Mutating an antibody Fv against a DUF952 domain-containing protein

The target is a DUF952 domain-containing protein from Sphingosinicellaceae: MTPPDTSIVKLLRAEEWAAFEAAGEFAGSADDLRDGYIHISPPDQVAGTAAKWFAGENGLMAVTFDAATLGPDLRWEPARGGVLFPHLYRPLRLDEVVSATLYNGSEA

The starting Fv, with heavy (HC) and light (LC) chains each numbered sequentially: VH: EVQLQQSGPELVKPGASVKISCKTSGYTSTSYYMYWVKQSLGKSLEWIGGNIPLYDDTTYKQFFKGKATLTVDKSSSTAYMELRSLTSEDSAVYYCARGAGIGGPKKDFWGQGTSVTVSS VL: DIVMTQSQKFMSTSVGDRVSVTCKSSQNVDSYVAWYQQKPGQSPKALIYSASTRFSGVPDHFTGSGSGTDFTLTISNVQSADLAEYFCQQTDDDTYTFGGGTKLEIK

Computed backbone of the complex, before any changes:
Amino acid sequence: MTPPDTSIVKLLRAEEWAAFEAAGEFAGSADDLRDGYIHISPPDQVAGTAAKWFAGENGLMAVTFDAATLGPDLRWEPARGGVLFPHLYRPLRLDEVVSATLYNGSEA
Amino acid sequence: EVQLQQSGPELVKPGASVKISCKTSGYTSTSYYMYWVKQSLGKSLEWIGGNIPLYDDTTYKQFFKGKATLTVDKSSSTAYMELRSLTSEDSAVYYCARGAGIGGPKKDFWGQGTSVTVSS
Amino acid sequence: DIVMTQSQKFMSTSVGDRVSVTCKSSQNVDSYVAWYQQKPGQSPKALIYSASTRFSGVPDHFTGSGSGTDFTLTISNVQSADLAEYFCQQTDDDTYTFGGGTKLEIK
């Protein structure tokens, strides 16, 4: 299966992923709610997100979505390094997940 | 329409405590961020801390730990800030604010402010 | 704490002018800067987040720019209703530091 050209990735803690699976939707992490949108990363920014916001954490899930299918509540807004990041202004839905894999953040 | 109504002005003695209320209306979601800001007369704004009702999560700026206690009563949609061991340095206008929840427009909402005057 | 410096404490301008309010952070904050407006006798109101993105309902004559350490709020075609104090804020770390404010007076 070929990933969509518009792949974007949400890093979730193991317990957040489990709750997302069980409920069928994800209302946002504590940081997401503080900022008022769900933070998602372009694929080439995932390592930077993990380093800045999840340093020292293990067991993260890399959950992939197709940005082209998320609709108008997805906005691309400046963030780290002035790069546009996808921000979602509604809960994520489980049926929008393209894949979910264990994040293996190698330092090398 | 979202509205935040704060309790009225407080004139208090040094060493006392005060509890400021901030009632929200026109909003039924629990997925929002409530926070508090201090503004001393003619001065800048200072973030004190905030609550996330969905997670019962409360965070404080380090300087305000031990000075401020933030709580939320979800059933009445009212946030509270208690300031303890007041000194003249605590005299200020205190604002509550609510960030947008996940969903709807990116917009903040502010209370009208509560003046606290600590006089010897 | 990250220090946010607004070197202009007071500015005077005229209706129709273009004015720029500057803000400098003591360290790199990427694009994690917000701008607030506080009109006389009123509560603050958010204008800009992520350095350049307007909050809902904010007029497009408010423009934010910058990244790293140097940030600017530009008010084009200044109107009498823009009489206010303007504050920057870093949102990069959990200290959420505000600048000292820039008071804009309109003749």

Every structure and every effect on binding described here comes from computation, not experiment.

1. In this binder, HC Y55->K with LC D92->E is predicted to reduce binding sharply. HC Y55, in CDR-H2, packs against target S29, A30 and L33 and hydrogen-bonds to the backbone of target G28, while LC D92 forms a salt bridge with target K52. Lysine lacks the ring that covers this patch, but the mutant cannot be placed reliably, so the cause is uncertain. The starting Fv remains the working design.

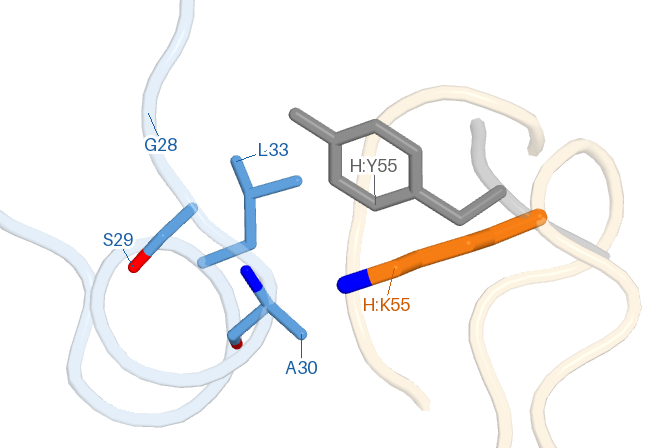
HC Y55->K is overlaid on the earlier pose near target G28, S29, A30 and L33, with the old side chain gray, the new one orange and the target's residues blue. Dashes in these pictures mark polar contacts in a single prediction; the text counts only contacts that most of the models share.

2. For LC S31->K, the prediction is that binding deteriorates. This CDR-L1 serine rests on target A79 and hydrogen-bonds to its backbone. A long lysine may be unable to reproduce that close-range contact in this design, although no dependable model of the complex emerges to show it. The serine stays.

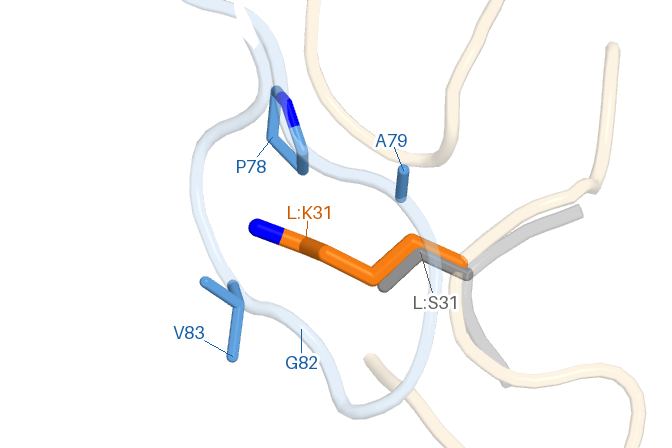
LC S31->K is overlaid on the earlier pose near target P78, A79, G82 and V83.

3. With HC G101->M and HC P105->E installed, the Fv is expected to be a better binder. In CDR-H3, residue 101 only grazes target G36 before and after, and residue 105 has no lasting contact in either form, so contacts do not explain the gain. Replacing a glycine and a proline may alter the shapes the loop prefers. This mutant becomes the working design.

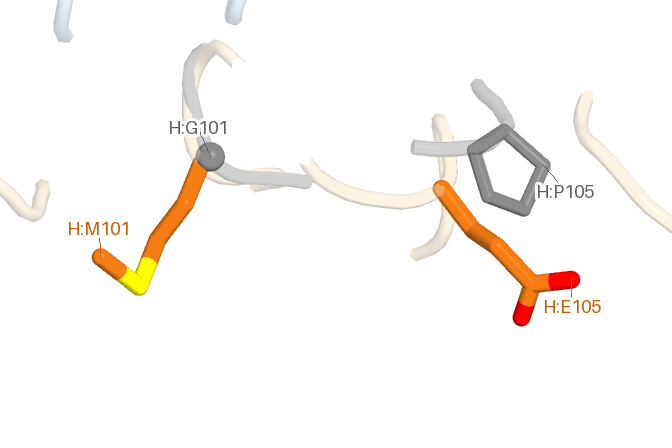
HC G101->M and HC P105->E are shown, with no target residue near enough to draw.

4. HC Y33->L together with LC D30->L reduces predicted binding. In CDR-H1, leucine lies against target R34 as the tyrosine did. LC L30 meets target A79, giving up the aspartate's packing on target R80 and its hydrogen bond to the backbone of target G81. The whole Fv shifts, and HC K106 loses its bond to the backbone of target D35. New interactions, including a salt bridge from LC D92 to target R80, apparently do not compensate. Neither mutation is kept.

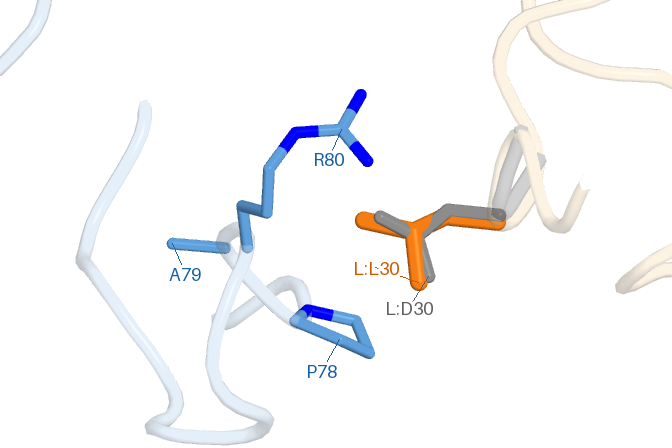
LC D30->L is shown near target P78, A79 and R80, with the old binder overlaid on the new pose.

5. The result for HC G99->V is that modelled binding improves. The glycine has no stable contact, and valine merely brushes target L33, R34 and G36. The larger change comes further along CDR-H3: HC M101 now packs against target G36, Y37 and Y89, while HC I102 leaves target D32, L33 and G36. The branched valine probably restricts the loop in a way that seats the methionine. This mutation is carried forward.

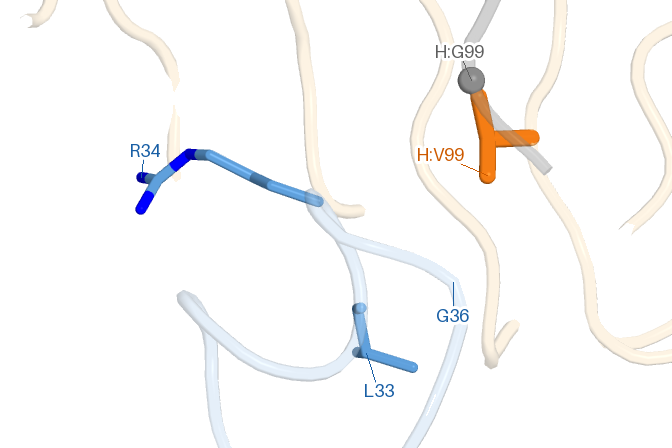
HC G99->V is shown beside target L33, R34 and G36.

6. With HC D57->E and HC D108->E in place, the Fv should bind better, according to the prediction. Residue 57, in CDR-H2, keeps its salt bridge to target R34, and nearby HC L54 gains packing against target L33. Glutamate's extra methylene may let the charges pair while the loop settles against this helix. Residue 108 makes no sustained contact either way, but an indirect contribution cannot be excluded. Both mutations join the working design.

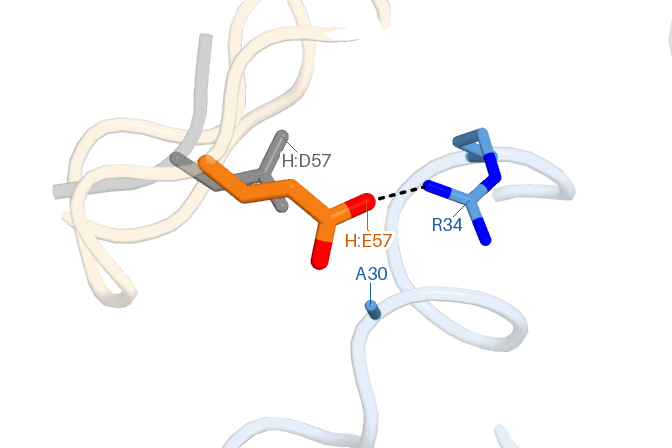
HC D57->E is shown with target A30 and R34.

7. In this background, HC Y33->V with HC Y55->F is computed to weaken binding. Valine touches target L33 as well as R34, but offers less surface than a ring. Phenylalanine preserves the packing on target S29, A30 and L33, yet has no hydroxyl for the backbone of target G28. HC L54 also loses contact with target L33. The missing hydrogen bond and the smaller residue 33 are both plausible causes, and both tyrosines are retained.

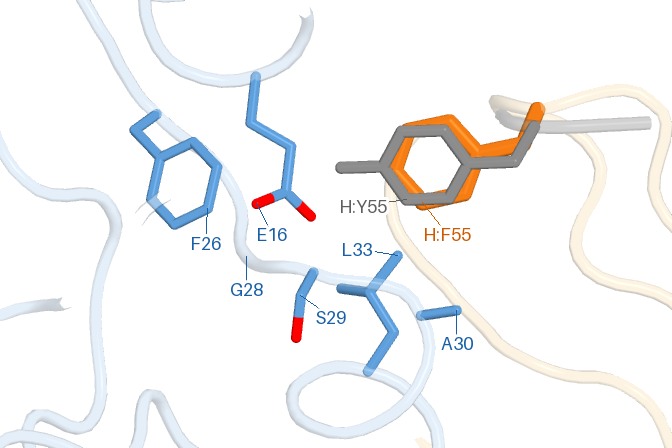
HC Y55->F is shown among target E16, F26, G28, S29, A30 and L33.

8. For LC S31->K with LC Y49->F, predicted binding holds about steady. LC S31 by now only skims target P78 and A79, which may be why lysine, resting on P78, is tolerated here though not in mutant 2. At framework position 49, phenylalanine keeps the packing against target Y37 and Y89 but drops the hydrogen bond to Y89. A new salt bridge between HC E105 and target R75 may offset that loss. The working design is unchanged.

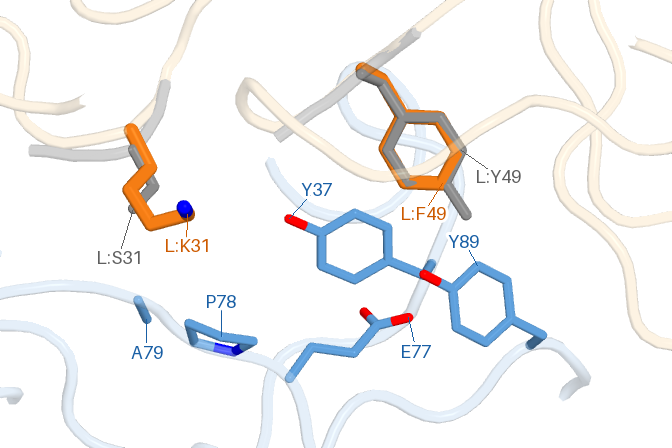
LC Y49->F and LC S31->K are shown with target Y37, E77, P78, A79 and Y89.

9. With LC D30->E and LC S50->Y installed, the Fv is modelled as a roughly equivalent binder. Residue 30 trades its hydrogen bond to the backbone of target G81 for a salt bridge with target K52. In CDR-L2, a serine that scarcely reaches target Y37 becomes a ring lying on target A79 and H87, and LC Y32 gains contact with target W53. The added contacts bring no clear benefit, and the mutant is set aside.

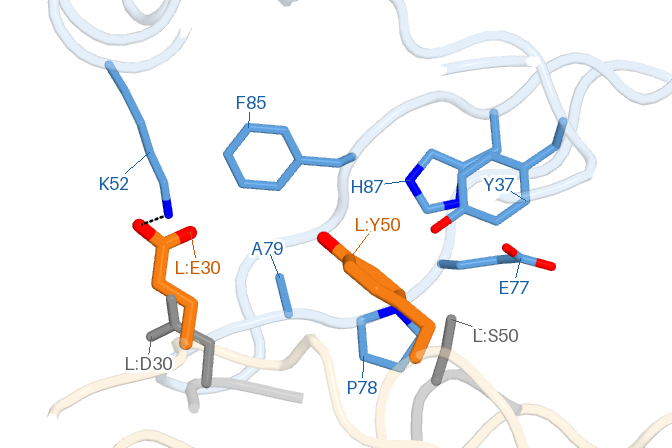
LC S50->Y and LC D30->E are shown with target Y37, K52, E77, P78, A79, F85 and H87.

10. HC I52->R combined with LC S50->F greatly reduces predicted binding. The CDR-H2 isoleucine packs against target A30, L33 and R34. Arginine keeps contact with A30 and hydrogen-bonds to its backbone, but brings a positive charge close to target R34, and the salt bridge from HC E57 disappears. LC F50 lies on target P78, A79 and H87, much like the tolerated tyrosine of mutant 9, so charge repulsion is the likelier cause. Both mutations are discarded.

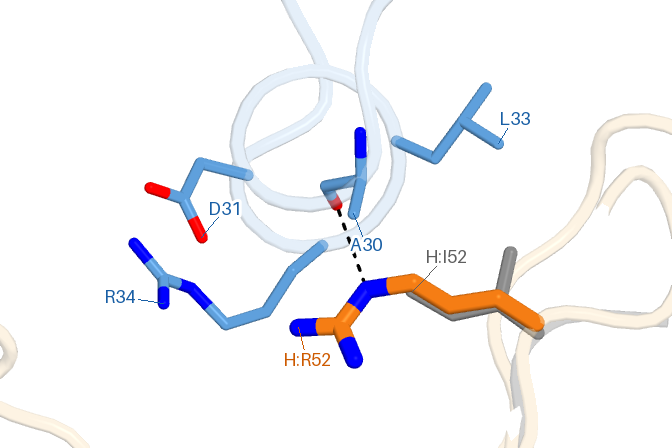
HC I52->R is shown beside target A30, D31, L33 and R34.

11. For HC M101->K with HC K106->H, computed binding deteriorates severely. The methionine packs against target G36, Y37, Y89 and R90, while HC K106 lies along target D35, G36 and Y89 and hydrogen-bonds to the D35 backbone. A charge at 101 may be unwelcome near target R90, and histidine lacks lysine's reach. These remain conjectures, because the mutant has no trustworthy bound structure. The working design stands.

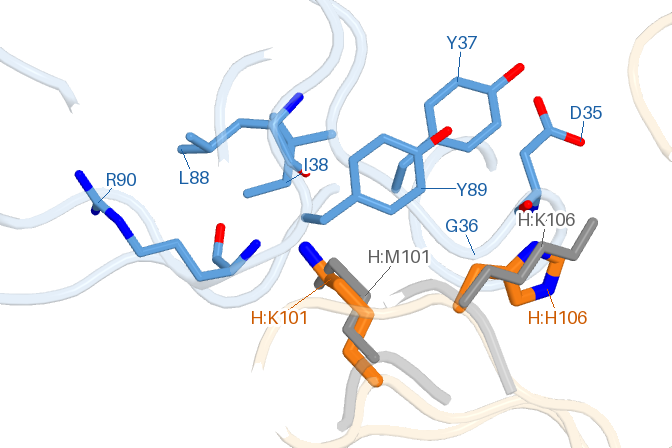
HC M101->K and HC K106->H are overlaid on the earlier pose near target D35, G36, Y37, Y89 and R90.

12. With HC Y33->Q and HC T59->Y installed, the Fv is expected to be a far poorer binder. HC Q33 still packs on target R34 and adds hydrogen bonds to the backbone of target L33 and R34. In CDR-H2, tyrosine packs on R34 where threonine hardly reached it. These contacts do not explain the drop. As in mutants 4 and 7, the ring at 33 is gone, which suggests that it matters, though it is never replaced alone. The mutant is dropped.

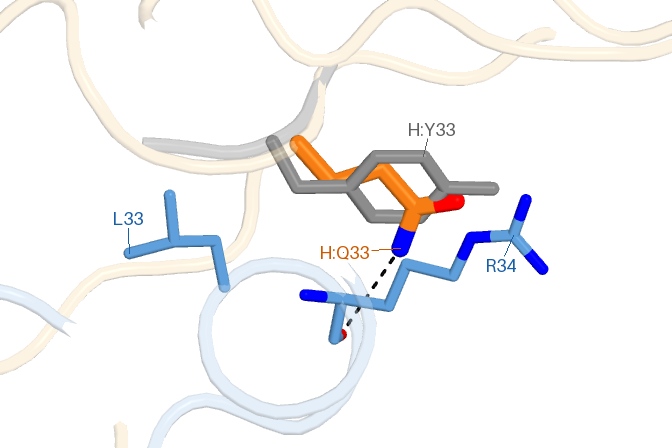
HC Y33->Q is shown with target L33 and R34.

13. In this binder, HC M101->L with HC E105->V lowers predicted binding. Leucine keeps contact with target Y89 and R90 but not with G36 and Y37, perhaps because its branched chain cannot extend as methionine does. Valine at 105 gives up glutamate's faint contact with target R75 and Y89, along with a charge that complements the arginine. Either loss could contribute, and neither mutation is adopted.

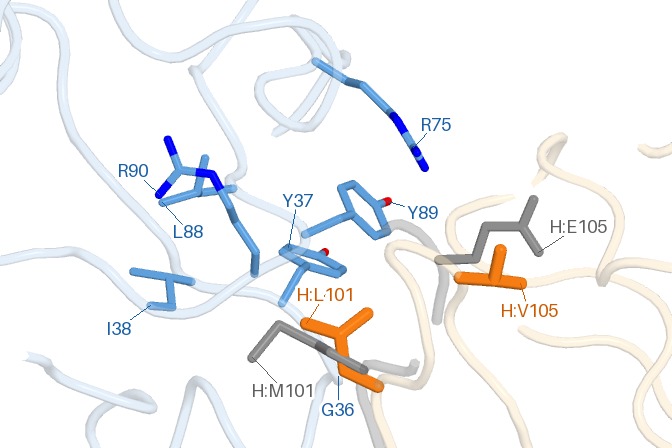
HC M101->L and HC E105->V are shown with target G36, Y37, R75, Y89 and R90.

14. The prediction for HC Y55->W with HC E57->T is that binding stays about the same. Tryptophan preserves the hydrogen bond to the backbone of target G28 and the packing on target S29 and A30, leaving L33 but reaching E16 and F26. Threonine cannot form the salt bridge and only brushes target A30 and R34. The larger ring may make up for the lost charge pair, or that pair may contribute little. The working design is retained.

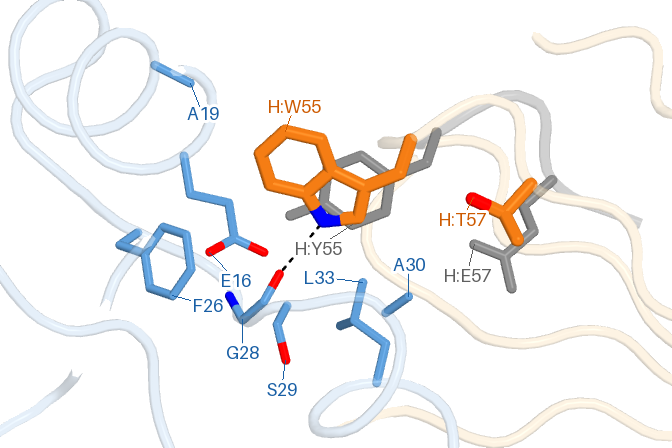
HC Y55->W and HC E57->T are shown with target E16, F26, G28, S29, A30 and L33.

15. With HC E57->F and HC G104->N in place, the Fv is predicted to be an inferior binder. Phenylalanine forfeits the salt bridge to target R34 and finds no lasting contact. HC I52 also loses touch with R34, although LC Y96 now hydrogen-bonds to it. HC N104 keeps the glycine's backbone hydrogen bond to target R75 and adds packing on target D73. The disturbance around R34 may be responsible, as may reduced flexibility in CDR-H3. Neither mutation is carried forward.

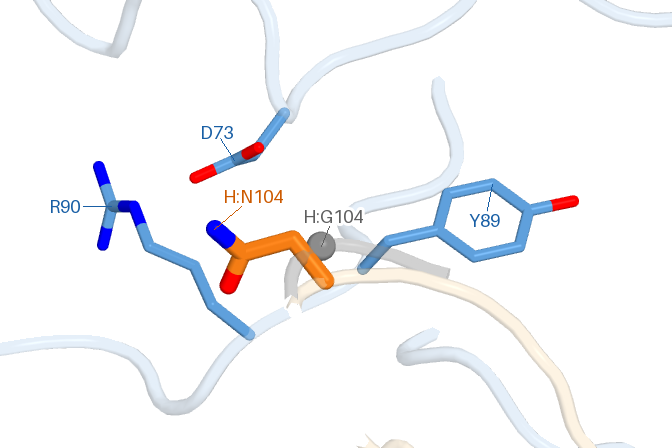
HC G104->N is shown near target D73, Y89 and R90.

16. HC Y55->G together with HC M101->F sharply reduces modelled binding. Glycine removes both the ring over target S29, A30 and L33 and the hydrogen bond to target G28. A rigid phenylalanine may not fit where methionine lies among target G36, Y37, Y89 and R90. No convincing bound arrangement is found, so the two effects cannot be separated. The working design does not change.

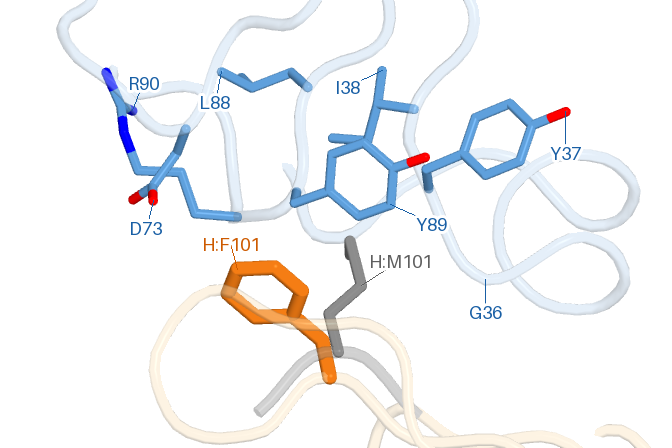
HC M101->F is overlaid on the earlier pose near target G36, Y37, I38, Y89 and R90.

The best design is mutant 6, which carries HC D57->E, G99->V, G101->M, P105->E and D108->E with an unchanged LC. It has a confidently modelled interface and is predicted to bind far better than the starting Fv.

Its sequence is: VH: EVQLQQSGPELVKPGASVKISCKTSGYTSTSYYMYWVKQSLGKSLEWIGGNIPLYDETTYKQFFKGKATLTVDKSSSTAYMELRSLTSEDSAVYYCARVAMIGGEKKEFWGQGTSVTVSS VL: DIVMTQSQKFMSTSVGDRVSVTCKSSQNVDSYVAWYQQKPGQSPKALIYSASTRFSGVPDHFTGSGSGTDFTLTISNVQSADLAEYFCQQTDDDTYTFGGGTKLEIK

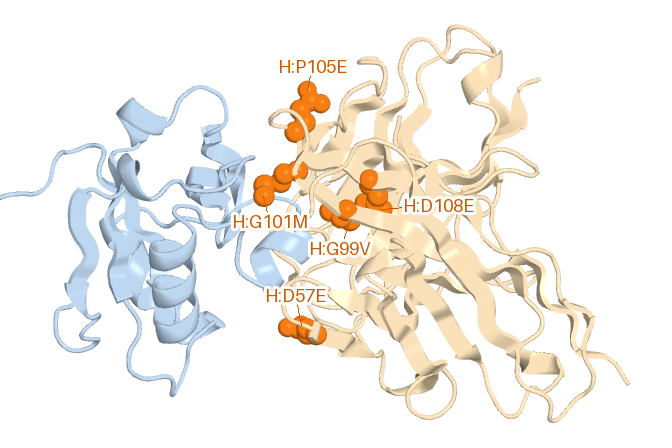
The final complex is shown with the target pale blue, the binder pale orange and the side chains that differ from the start as orange spheres.

The predictions favor a binder that covers two neighboring target patches, mainly with its HC, although the paired mutations leave most individual preferences tentative. Around target G28 to R34, they favor an aromatic hydrogen-bond donor at HC 55, hydrophobic side chains at HC 52 and 54, tyrosine at HC 33 and glutamate at HC 57 facing R34. Around target G36, Y37, Y89 and R90, they favor a flexible, nonpolar methionine at HC 101, apparently positioned by valine at HC 99. HC K106 and G104 add hydrogen bonds to target D35 and R75, and a ring at LC 49 packs on the two target tyrosines. LC 30 and 50 can accept larger residues in combination, without predicted gain. The changes to avoid are positive charge beside target R34, loss of the ring at HC 33, loss of the ring or donor at HC 55, and charged, branched or aromatic replacements for HC M101.